Substitutions in a minibinder against a bacterial DUF177 domain-containing protein

The target is a DUF177 domain-containing protein from bacteria.

Target sequence: MANKITKALAARMPARLRRACQLRIFAVRVANRSCPTMASALSIRIQGLRDGHYEIFLTAPAESIADMAPEFFGEITLTGTLEKVGRRYTFVGVARCQAHLICDRTLEEYTEWVEAEIEVAYLADTDLYLLRQGEQRDRTYELQVIREDDTHIDLAEEVRQELAVHLPMKRIAPAYRDIPFEQLYPQYAAPPAVEDERWAPLRHLLNKPE

Starting binder sequence: SDRDERRVERYLEYMQRMLEAARRAGDRRYYDRAERYYRRTRYLYRQGEFRQALANARFWFRRMQ

The predicted pose of the binder on its target:
């Protein structure tokens, strides 16, 4: 039981995300040894931009994004518009990625496209940037702050968060969405063998007598 | 706006999943921290303060995820 609870904590407190957070911290330390934090593939180059609107199309492998939810695979696409007005940058667009899902009714694996709207604003202000580094982390959640000499706006974290929260709560494969459960499995009185212990709710979290 | 409202609703649903998982696993420290963010986000959402609710939920996501 202790091992299964610890494993369940690691899996639900995404164990990959904890290790990935440690790797992210380690990767930032490596980057800090040679240069400022390197931009991800979901970064927009802003150096030298004049005020205006810019059409953005970026792609990145899902596995290249630190702490990406494990359901996602293949290419992330990010499309939208970057608006620059003085020191202010606003991105509005859509992120898309495929996800591996498990059907709640049949326990079969299926894939689905997940789309998430992205809307984020940045202010290029070095003094405010430095102030926030020392005192507070989140007083202005809606407006991100970057340095005036930053060359890129990195959207990886915004894409990661929005795609994760757009994963469906009810996971029913398209082929079975209009079919009543009793029509699919009229003979079931117990979970099927395909419903292994990884997907059975609570049974592996309960204390087994030893 | 309707967009902001839908975004907050998605974050609230995600936070509920994480709280339920933490409860099942007995992770009391995670649960207690995450629940405070969830209750504040939900309160702001019910007040129609969607931008503030979203900011609180996104901060939780960065901190706790």
């Amino acid at each position: 039981m202790a091992n299964k609870i610890t494993k369940a904590l690691a899996a639900r407190m995404p164990a990959r995300l904890r290790r990935a957070c440690q790797l992210r911290i380690f990767a930032v330390r490596v980057a800090n040894r040679s240069c400022p934090t390197m931009a991800s593939a979901l970064s927009i180059r802003i150096q030298g931009l004049r005020d205006g609107h810019y059409e953005i199309f970026l792609t990145a492998p899902a596995e290249s994004i630190a702490d990406m939810a494990p359901e996602f695979f293949g290419e992330i696409t990010l499309t939208g518009t970057l608006e620059k007005v003085g020191r202010r940058y606003t991105f509005v667009g859509v992120a898309r990625c495929q996800a591996h899902l498990i059907c709640d009714r049949t326990l079969e694996e299926y894939t689905e496209w997940v789309e998430a709207e992205i809307e984020v604003a940045y202010l290029a202000d070095t003094d405010l940037y430095l102030l926030r580094q020392g005192e507070q982390r989140d007083r202005t959640y809606e407006l991100q702050v970057i340095r005036e000499d930053d060359t890129h706006i990195d959207l990886a974290e915004e894409v990661r968060q929005e795609l994760a929260v757009h994963l469906p709560m009810k996971r029913i494969a398209p082929a079975y969405r209009d079919i009543p459960f009793e029509q699919l499995y009229p003979q079931y009185a117990a979970p099927p063998a395909v419903e292994d212990e990884r997907w059975a709710p609570l049974r592996h979290l309960l204390n087994k007598p030893e | 706006s309707d967009r902001d409202e839908r975004r907050v609703e998605r974050y609230l649903e995600y936070m509920q999943r994480m709280l339920e998982a933490a409860r099942r696993a007995g992770d009391r420290r995670y649960y207690d921290r995450a629940e405070r963010y969830y209750r504040r986000t939900r309160y702001l959402y019910r007040q129609g303060e969607f931008r503030q609710a979203l900011a609180n939920a996104r901060f939780w996501f960065r901190r706790m995820q």

All structures and effects on binding described here are computed by a model that predicts structure, and none is measured in a laboratory.

The starting binder is the first template, the design on which a mutant is built and against which it is judged. What does R62->I, in the binder's third helix, do to predicted binding?

Result: Predicted binding is about the same, and the template is kept. R62 rests against target E157, whereas isoleucine only grazes target E157 and Q161. The binder shifts, and its Y11 and F59 stop packing against target E162 and D138, respectively. The arginine's contact appears dispensable in this setting.

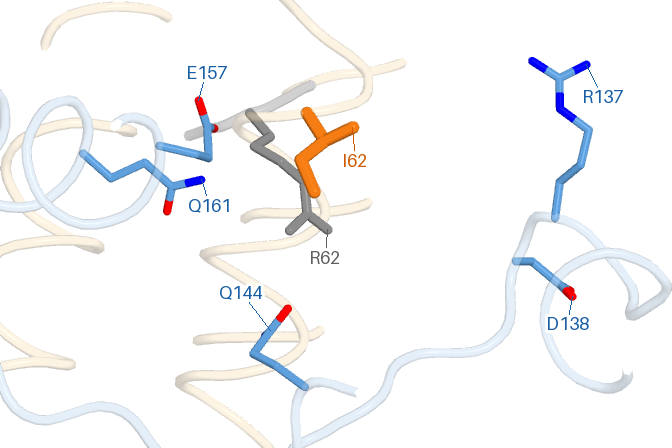
R62->I, with the old side chain in gray, the new one in orange, and target R137, D138, Q144, E157 and Q161 in blue. These views use one predicted model apiece and draw its polar contacts as dashes; the text follows the consensus of the predictions, so the two can differ.

In the binder's first helix, Y11->N exchanges an aromatic ring for a short amide. How does this mutant fare?

Result: Predicted affinity decreases. Y11 hydrogen bonds to target Q161 and E162 and lies against target E162 and V165. With asparagine, the model cannot place the binder reliably, so there are no new contacts to compare. The side chain may be too short to span these residues.

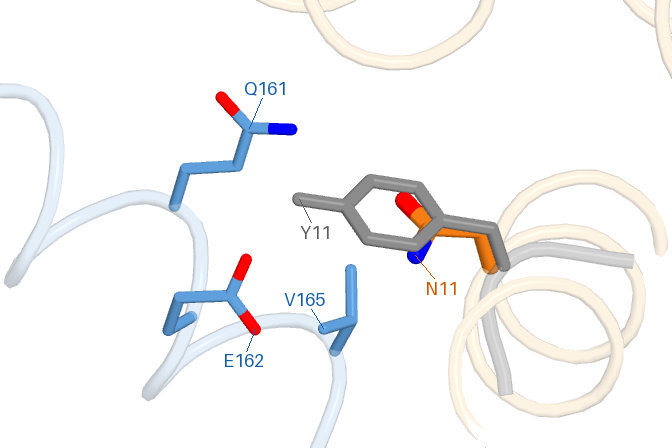
Y11->N with target Q161, E162 and V165.

What follows from R10->S, which puts a small hydroxyl side chain at the neighboring binder position?

Result: The mutant comes out behind in the prediction. R10 both packs against target H166 and hydrogen bonds to it, while the serine mutant has no dependable docked arrangement. Arginine offers a long stem for packing and a polar tip for bonding, and serine probably lacks the reach to replace it.

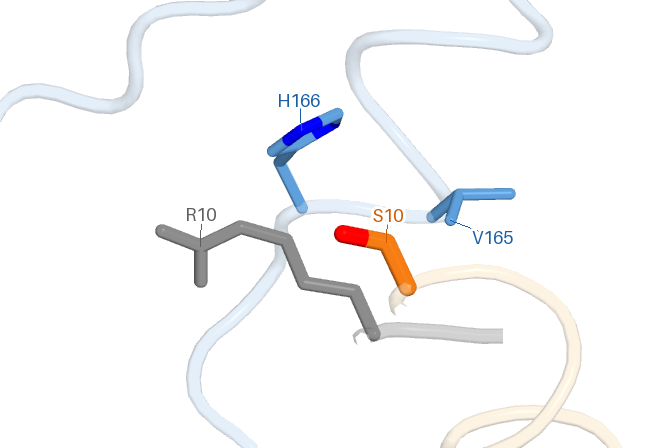
R10->S with target V165 and H166.

Farther along the binder's first helix, M18->Q replaces a hydrophobic side chain with a polar one of similar size. Which way does the prediction go?

Result: Predicted binding is stronger, and this mutant becomes the template. Neither methionine nor glutamine keeps a consistent contact with the target, so the contacts do not explain the gain. The binder does settle differently, which suggests an indirect effect.

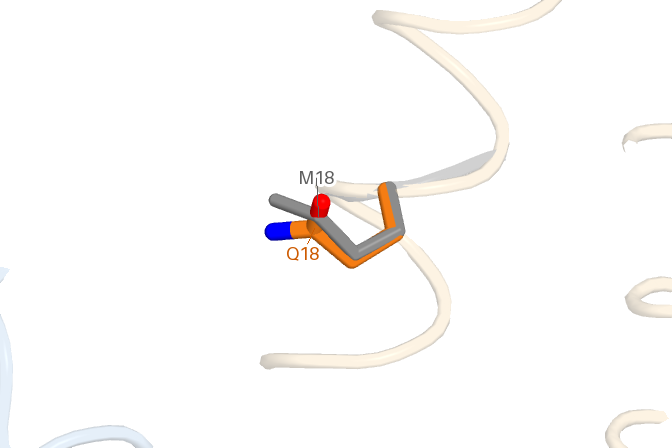
M18->Q, with the old binder overlaid on the new pose and no target residue near enough to draw.

R58->K keeps a positive charge in the binder's third helix but carries it on a smaller group. How does it compare with the template containing Q18?

Result: Predicted affinity increases, and the template now carries both Q18 and K58. R58 forms salt bridges with target E158 and E162, and it hydrogen bonds to and packs against target Q161. Lysine retains the salt bridges and the hydrogen bond. As the binder moves, the packing on Q161 gives way to a backbone hydrogen bond with that residue. The slimmer tip may let the helix sit more favorably while still pairing with the acidic patch.

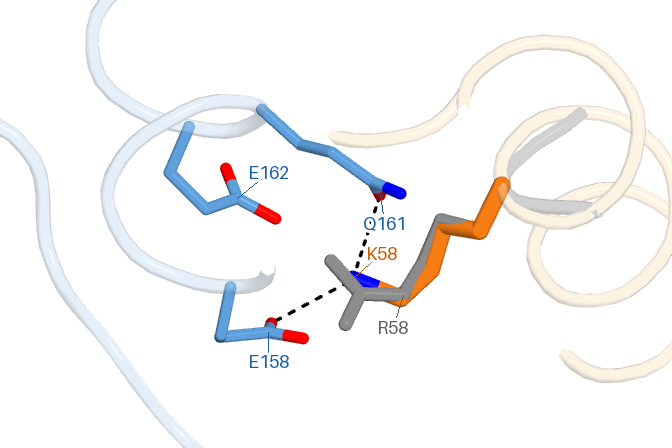
R58->K with target E158, Q161 and E162, the old binder overlaid on the new pose.

What is the effect of R17->W, which brings a large aromatic ring into the binder's first helix?

Result: The mutant is inferior by the score, so R17 stays. Both side chains lie against target M169, but the interface rearranges around them. Binder R10 trades its hydrogen bond to target H166 for bonds to the backbone of target V165 and L167, and binder R7 gains one to the backbone of target E119. At the end of the binder, Q65 loses its backbone hydrogen bond with target R160. Tryptophan is usually a good partner for methionine, but here its bulk may displace contacts worth more than those it brings.

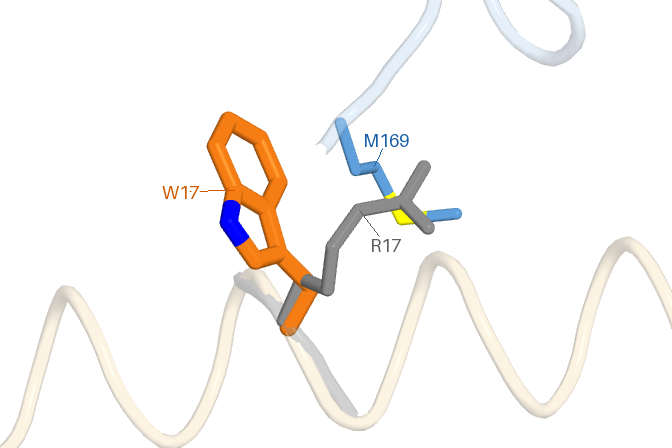
R17->W with target M169, the old binder superposed on the new pose.

F61->Q turns a phenyl ring in the binder's third helix into a polar amide. What happens?

Result: Predicted binding is much weaker. F61 nestles against R160, Q161, A164 and V165 on a target helix. Glutamine packs only against Q161 and hydrogen bonds to its backbone, and the shifted binder loses the bond between its Q65 and target R160. The target's alanine, valine and nearby side-chain stems offer a largely nonpolar surface, and a hydrogen bond seems a poor exchange for covering it.

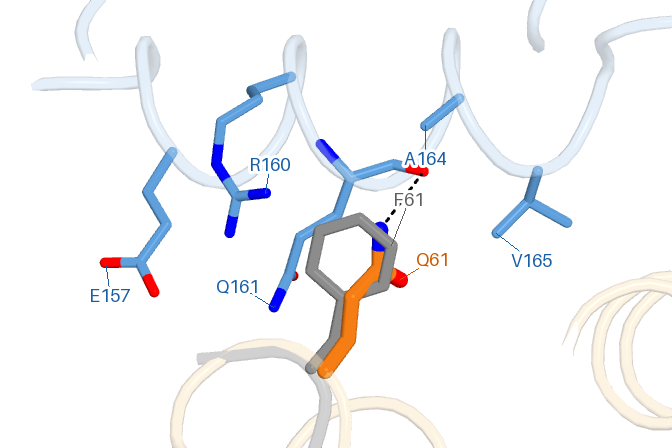
F61->Q with target E157, R160, Q161, A164 and V165.

How does the prediction respond to R63->Q, which removes a positive charge near the end of the binder's third helix?

Result: The mutant falls behind the template in the prediction. In this template, R63 has a backbone hydrogen bond with target R33. Glutamine lacks that bond and merely brushes target R137, and binder Q65 again loses its bond with target R160. Because the lost bonds involve backbone, the cost may come from a repositioning of this end of the binder.

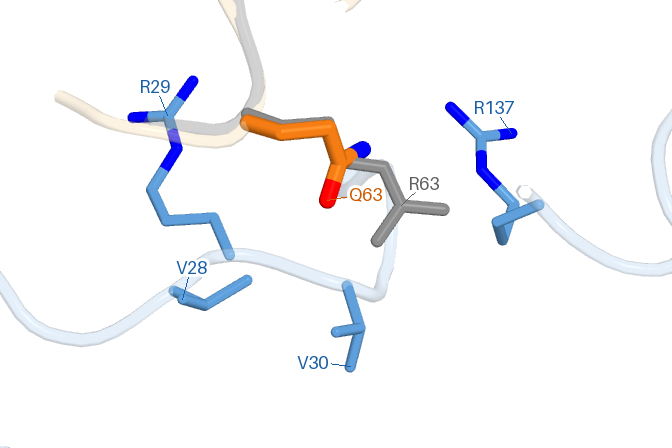
R63->Q with target V28, R29, V30 and R137, the old binder overlaid on the new pose.

Y11->H places a smaller polar ring in the binder's first helix. Does predicted affinity rise, fall or hold?

Result: Predicted affinity decreases sharply. Histidine keeps tyrosine's hydrogen bond to target E162 and its packing on target V165, but gives up the bond to target Q161 and the packing on E162. In the altered pose, binder K58 loses its salt bridge with E162, while binder R17 gains hydrogen bonds to the backbone of target A164 and L167. As with asparagine, the side chain may be too short to engage Q161 and E162 together.

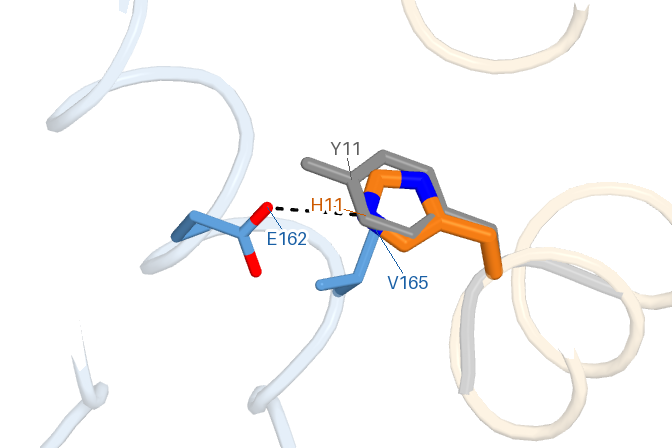
Y11->H with target E162 and V165, the old binder superposed on the new pose.

R62->D reverses a charge in the binder's third helix. Where does this mutant stand?

Result: It is far inferior by the score. In the current template, R62 has a backbone hydrogen bond with target R33. Aspartate forms a salt bridge with R33, but it also sits near the negative charge of target E157, and the bond between binder Q65 and target R160 disappears as the binder moves. Since neutral isoleucine is tolerated here, albeit on the starting template, repulsion from E157 is a likelier cause than the absence of arginine.

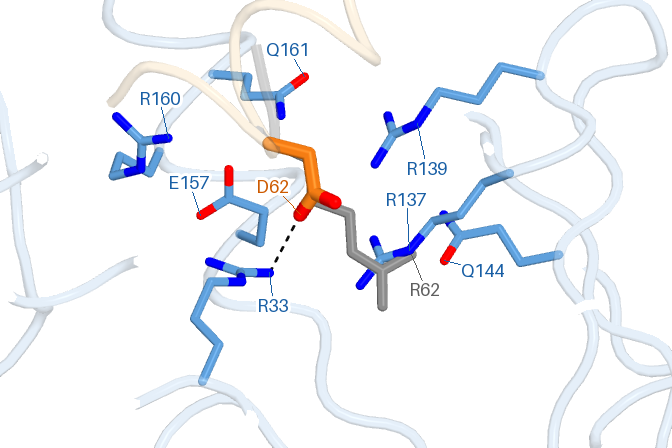
R62->D with nearby target residues, including R33, E157, R160 and Q161.

What does F61->R, a long and positively charged replacement in the binder's third helix, do to the design?

Result: Predicted binding is far weaker. The model finds no trustworthy placement for the mutant, so what replaces the ring's packing on target R160, Q161, A164 and V165 is unknown. A charged group plausibly suits this nonpolar patch poorly, especially beside the positive R160.

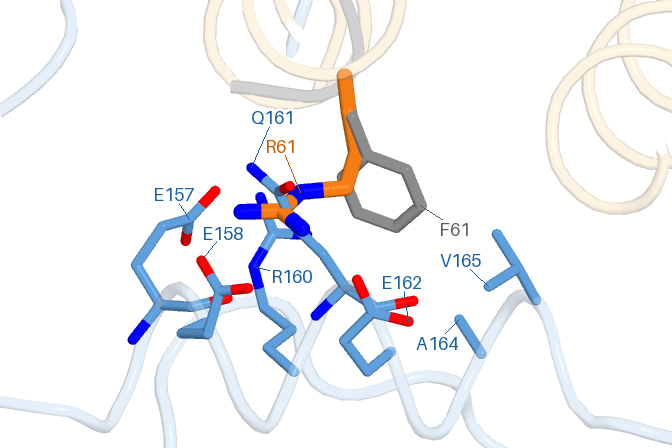
F61->R, with the mutant overlaid on the template's pose among target residues including R160, Q161, A164 and V165.

Y11->M gives the binder's first helix a flexible, nonpolar side chain. How does it compare with tyrosine?

Result: Methionine comes out behind in the prediction. It still packs against target V165 but has none of tyrosine's hydrogen bonding to target Q161 and E162. The binder shifts, its R10 stops packing on V165, and its K58 loses the salt bridge with E162. Nonpolar contact alone seems insufficient here, though the contacts do not explain why methionine costs less than histidine.

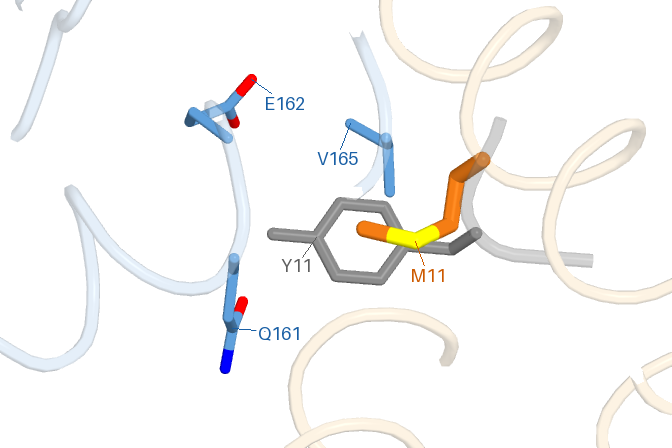
Y11->M with target Q161, E162 and V165.

In a loop of the binder, D27->L swaps an acidic side chain for a hydrophobic one. What is the outcome?

Result: Predicted affinity decreases. D27 lies against target F26, whereas leucine meets target I5 and A8, and binder Y30 also comes to rest on I5. Meanwhile, binder Q65 loses its bond with target R160. The new hydrophobic contacts may favor an arrangement that serves the rest of the interface less well.

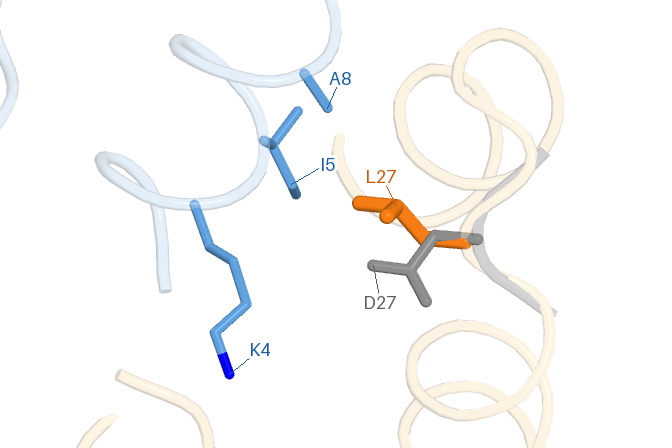
D27->L with target K4, I5 and A8, the old binder overlaid on the new pose.

F61->E introduces a negative charge into the binder's third helix. How does this substitution fare?

Result: Predicted binding is weaker, and F61 remains. Glutamate forms a salt bridge with target R160 and both packs against and hydrogen bonds to target Q161, but it lies near target E157 and lacks the ring's contact with target A164 and V165. Elsewhere, binder R7 pairs with target E119, and binder R62 pairs with E157 and packs on Q161. Binder K58 and Q65 lose their links to target E162 and R160, respectively. The new salt bridges may explain why the drop is milder than with glutamine or arginine, yet they apparently cannot replace the ring's packing.

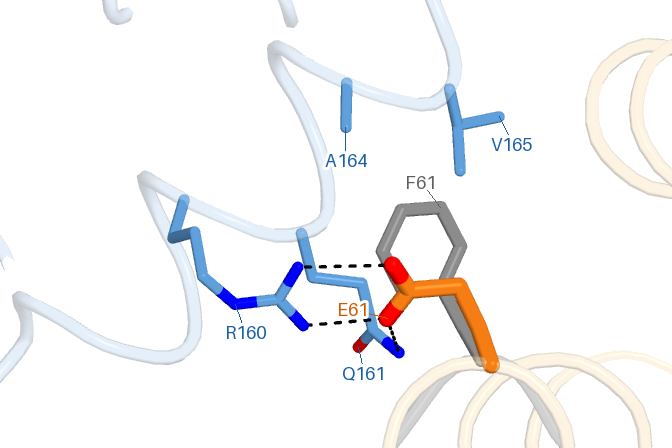
F61->E with target R160, Q161, A164 and V165, the old binder superposed on the new pose.

Y11->R puts a long, positively charged side chain in the binder's first helix. What does the model predict?

Result: Predicted affinity increases greatly, and this mutant becomes the template. Like tyrosine, arginine hydrogen bonds to target Q161 and packs against target V165. It also packs on Q161 and engages target E162 through a salt bridge in place of tyrosine's hydrogen bond and packing. It probably succeeds by combining reach, a nonpolar stem and a complementary charge, which asparagine, histidine and methionine cannot do. The binder shifts and its K58 loses the salt bridge with E162, as in the histidine and methionine mutants, so that loss alone does not decide the outcome.

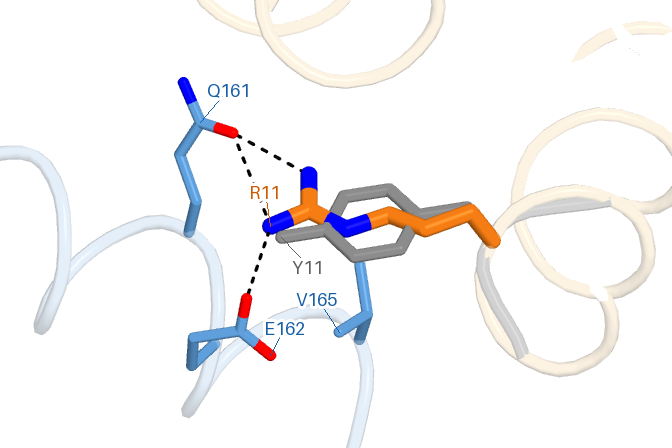
Y11->R with target Q161, E162 and V165, the old binder overlaid on the new pose.

The best design overall carries Y11->R, M18->Q and R58->K. It comes out far ahead of the starting binder in the prediction, and its interface is modelled with confidence.

Final binder sequence: SDRDERRVERRLEYMQRQLEAARRAGDRRYYDRAERYYRRTRYLYRQGEFRQALANAKFWFRRMQ

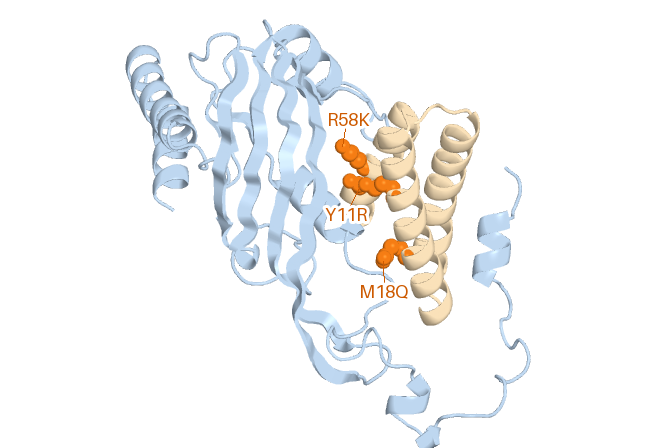
The whole final complex, with the target in pale blue, the binder in pale orange and the side chains that differ from the start as orange spheres.

The predictions favor a binder whose first and third helices meet the target helix running from E157 to H166. Binder position 61 does best with a hydrophobic ring, phenylalanine, covering target R160, Q161, A164 and V165. Position 11 favors arginine, which reaches target Q161 and V165 while pairing with E162. Position 58 favors lysine over arginine beside target E158, and position 10 favors arginine over serine against target H166. Glutamine is preferred to methionine at position 18, despite having no lasting contact with the target.

Around this center, binder R3 and R7 pair with target E119. Binder Y14 rests on target V165, binder E13 and R17 on target M169, binder R51 on target E142, and binder F59 on target R137, D138 and T140. Of these binder residues only R17 is tested, so the preferences of the others remain open.

The predictions disfavor polar or charged replacements at binder position 61, shorter or purely nonpolar side chains at 11, and a negative charge at 62 near target E157. They also disfavor tryptophan at 17, leucine at 27 and glutamine at 63. Each of those last substitutions shifts the binder and breaks the backbone hydrogen bond between its Q65 and target R160, so that bond looks worth preserving, although no mutant isolates its contribution.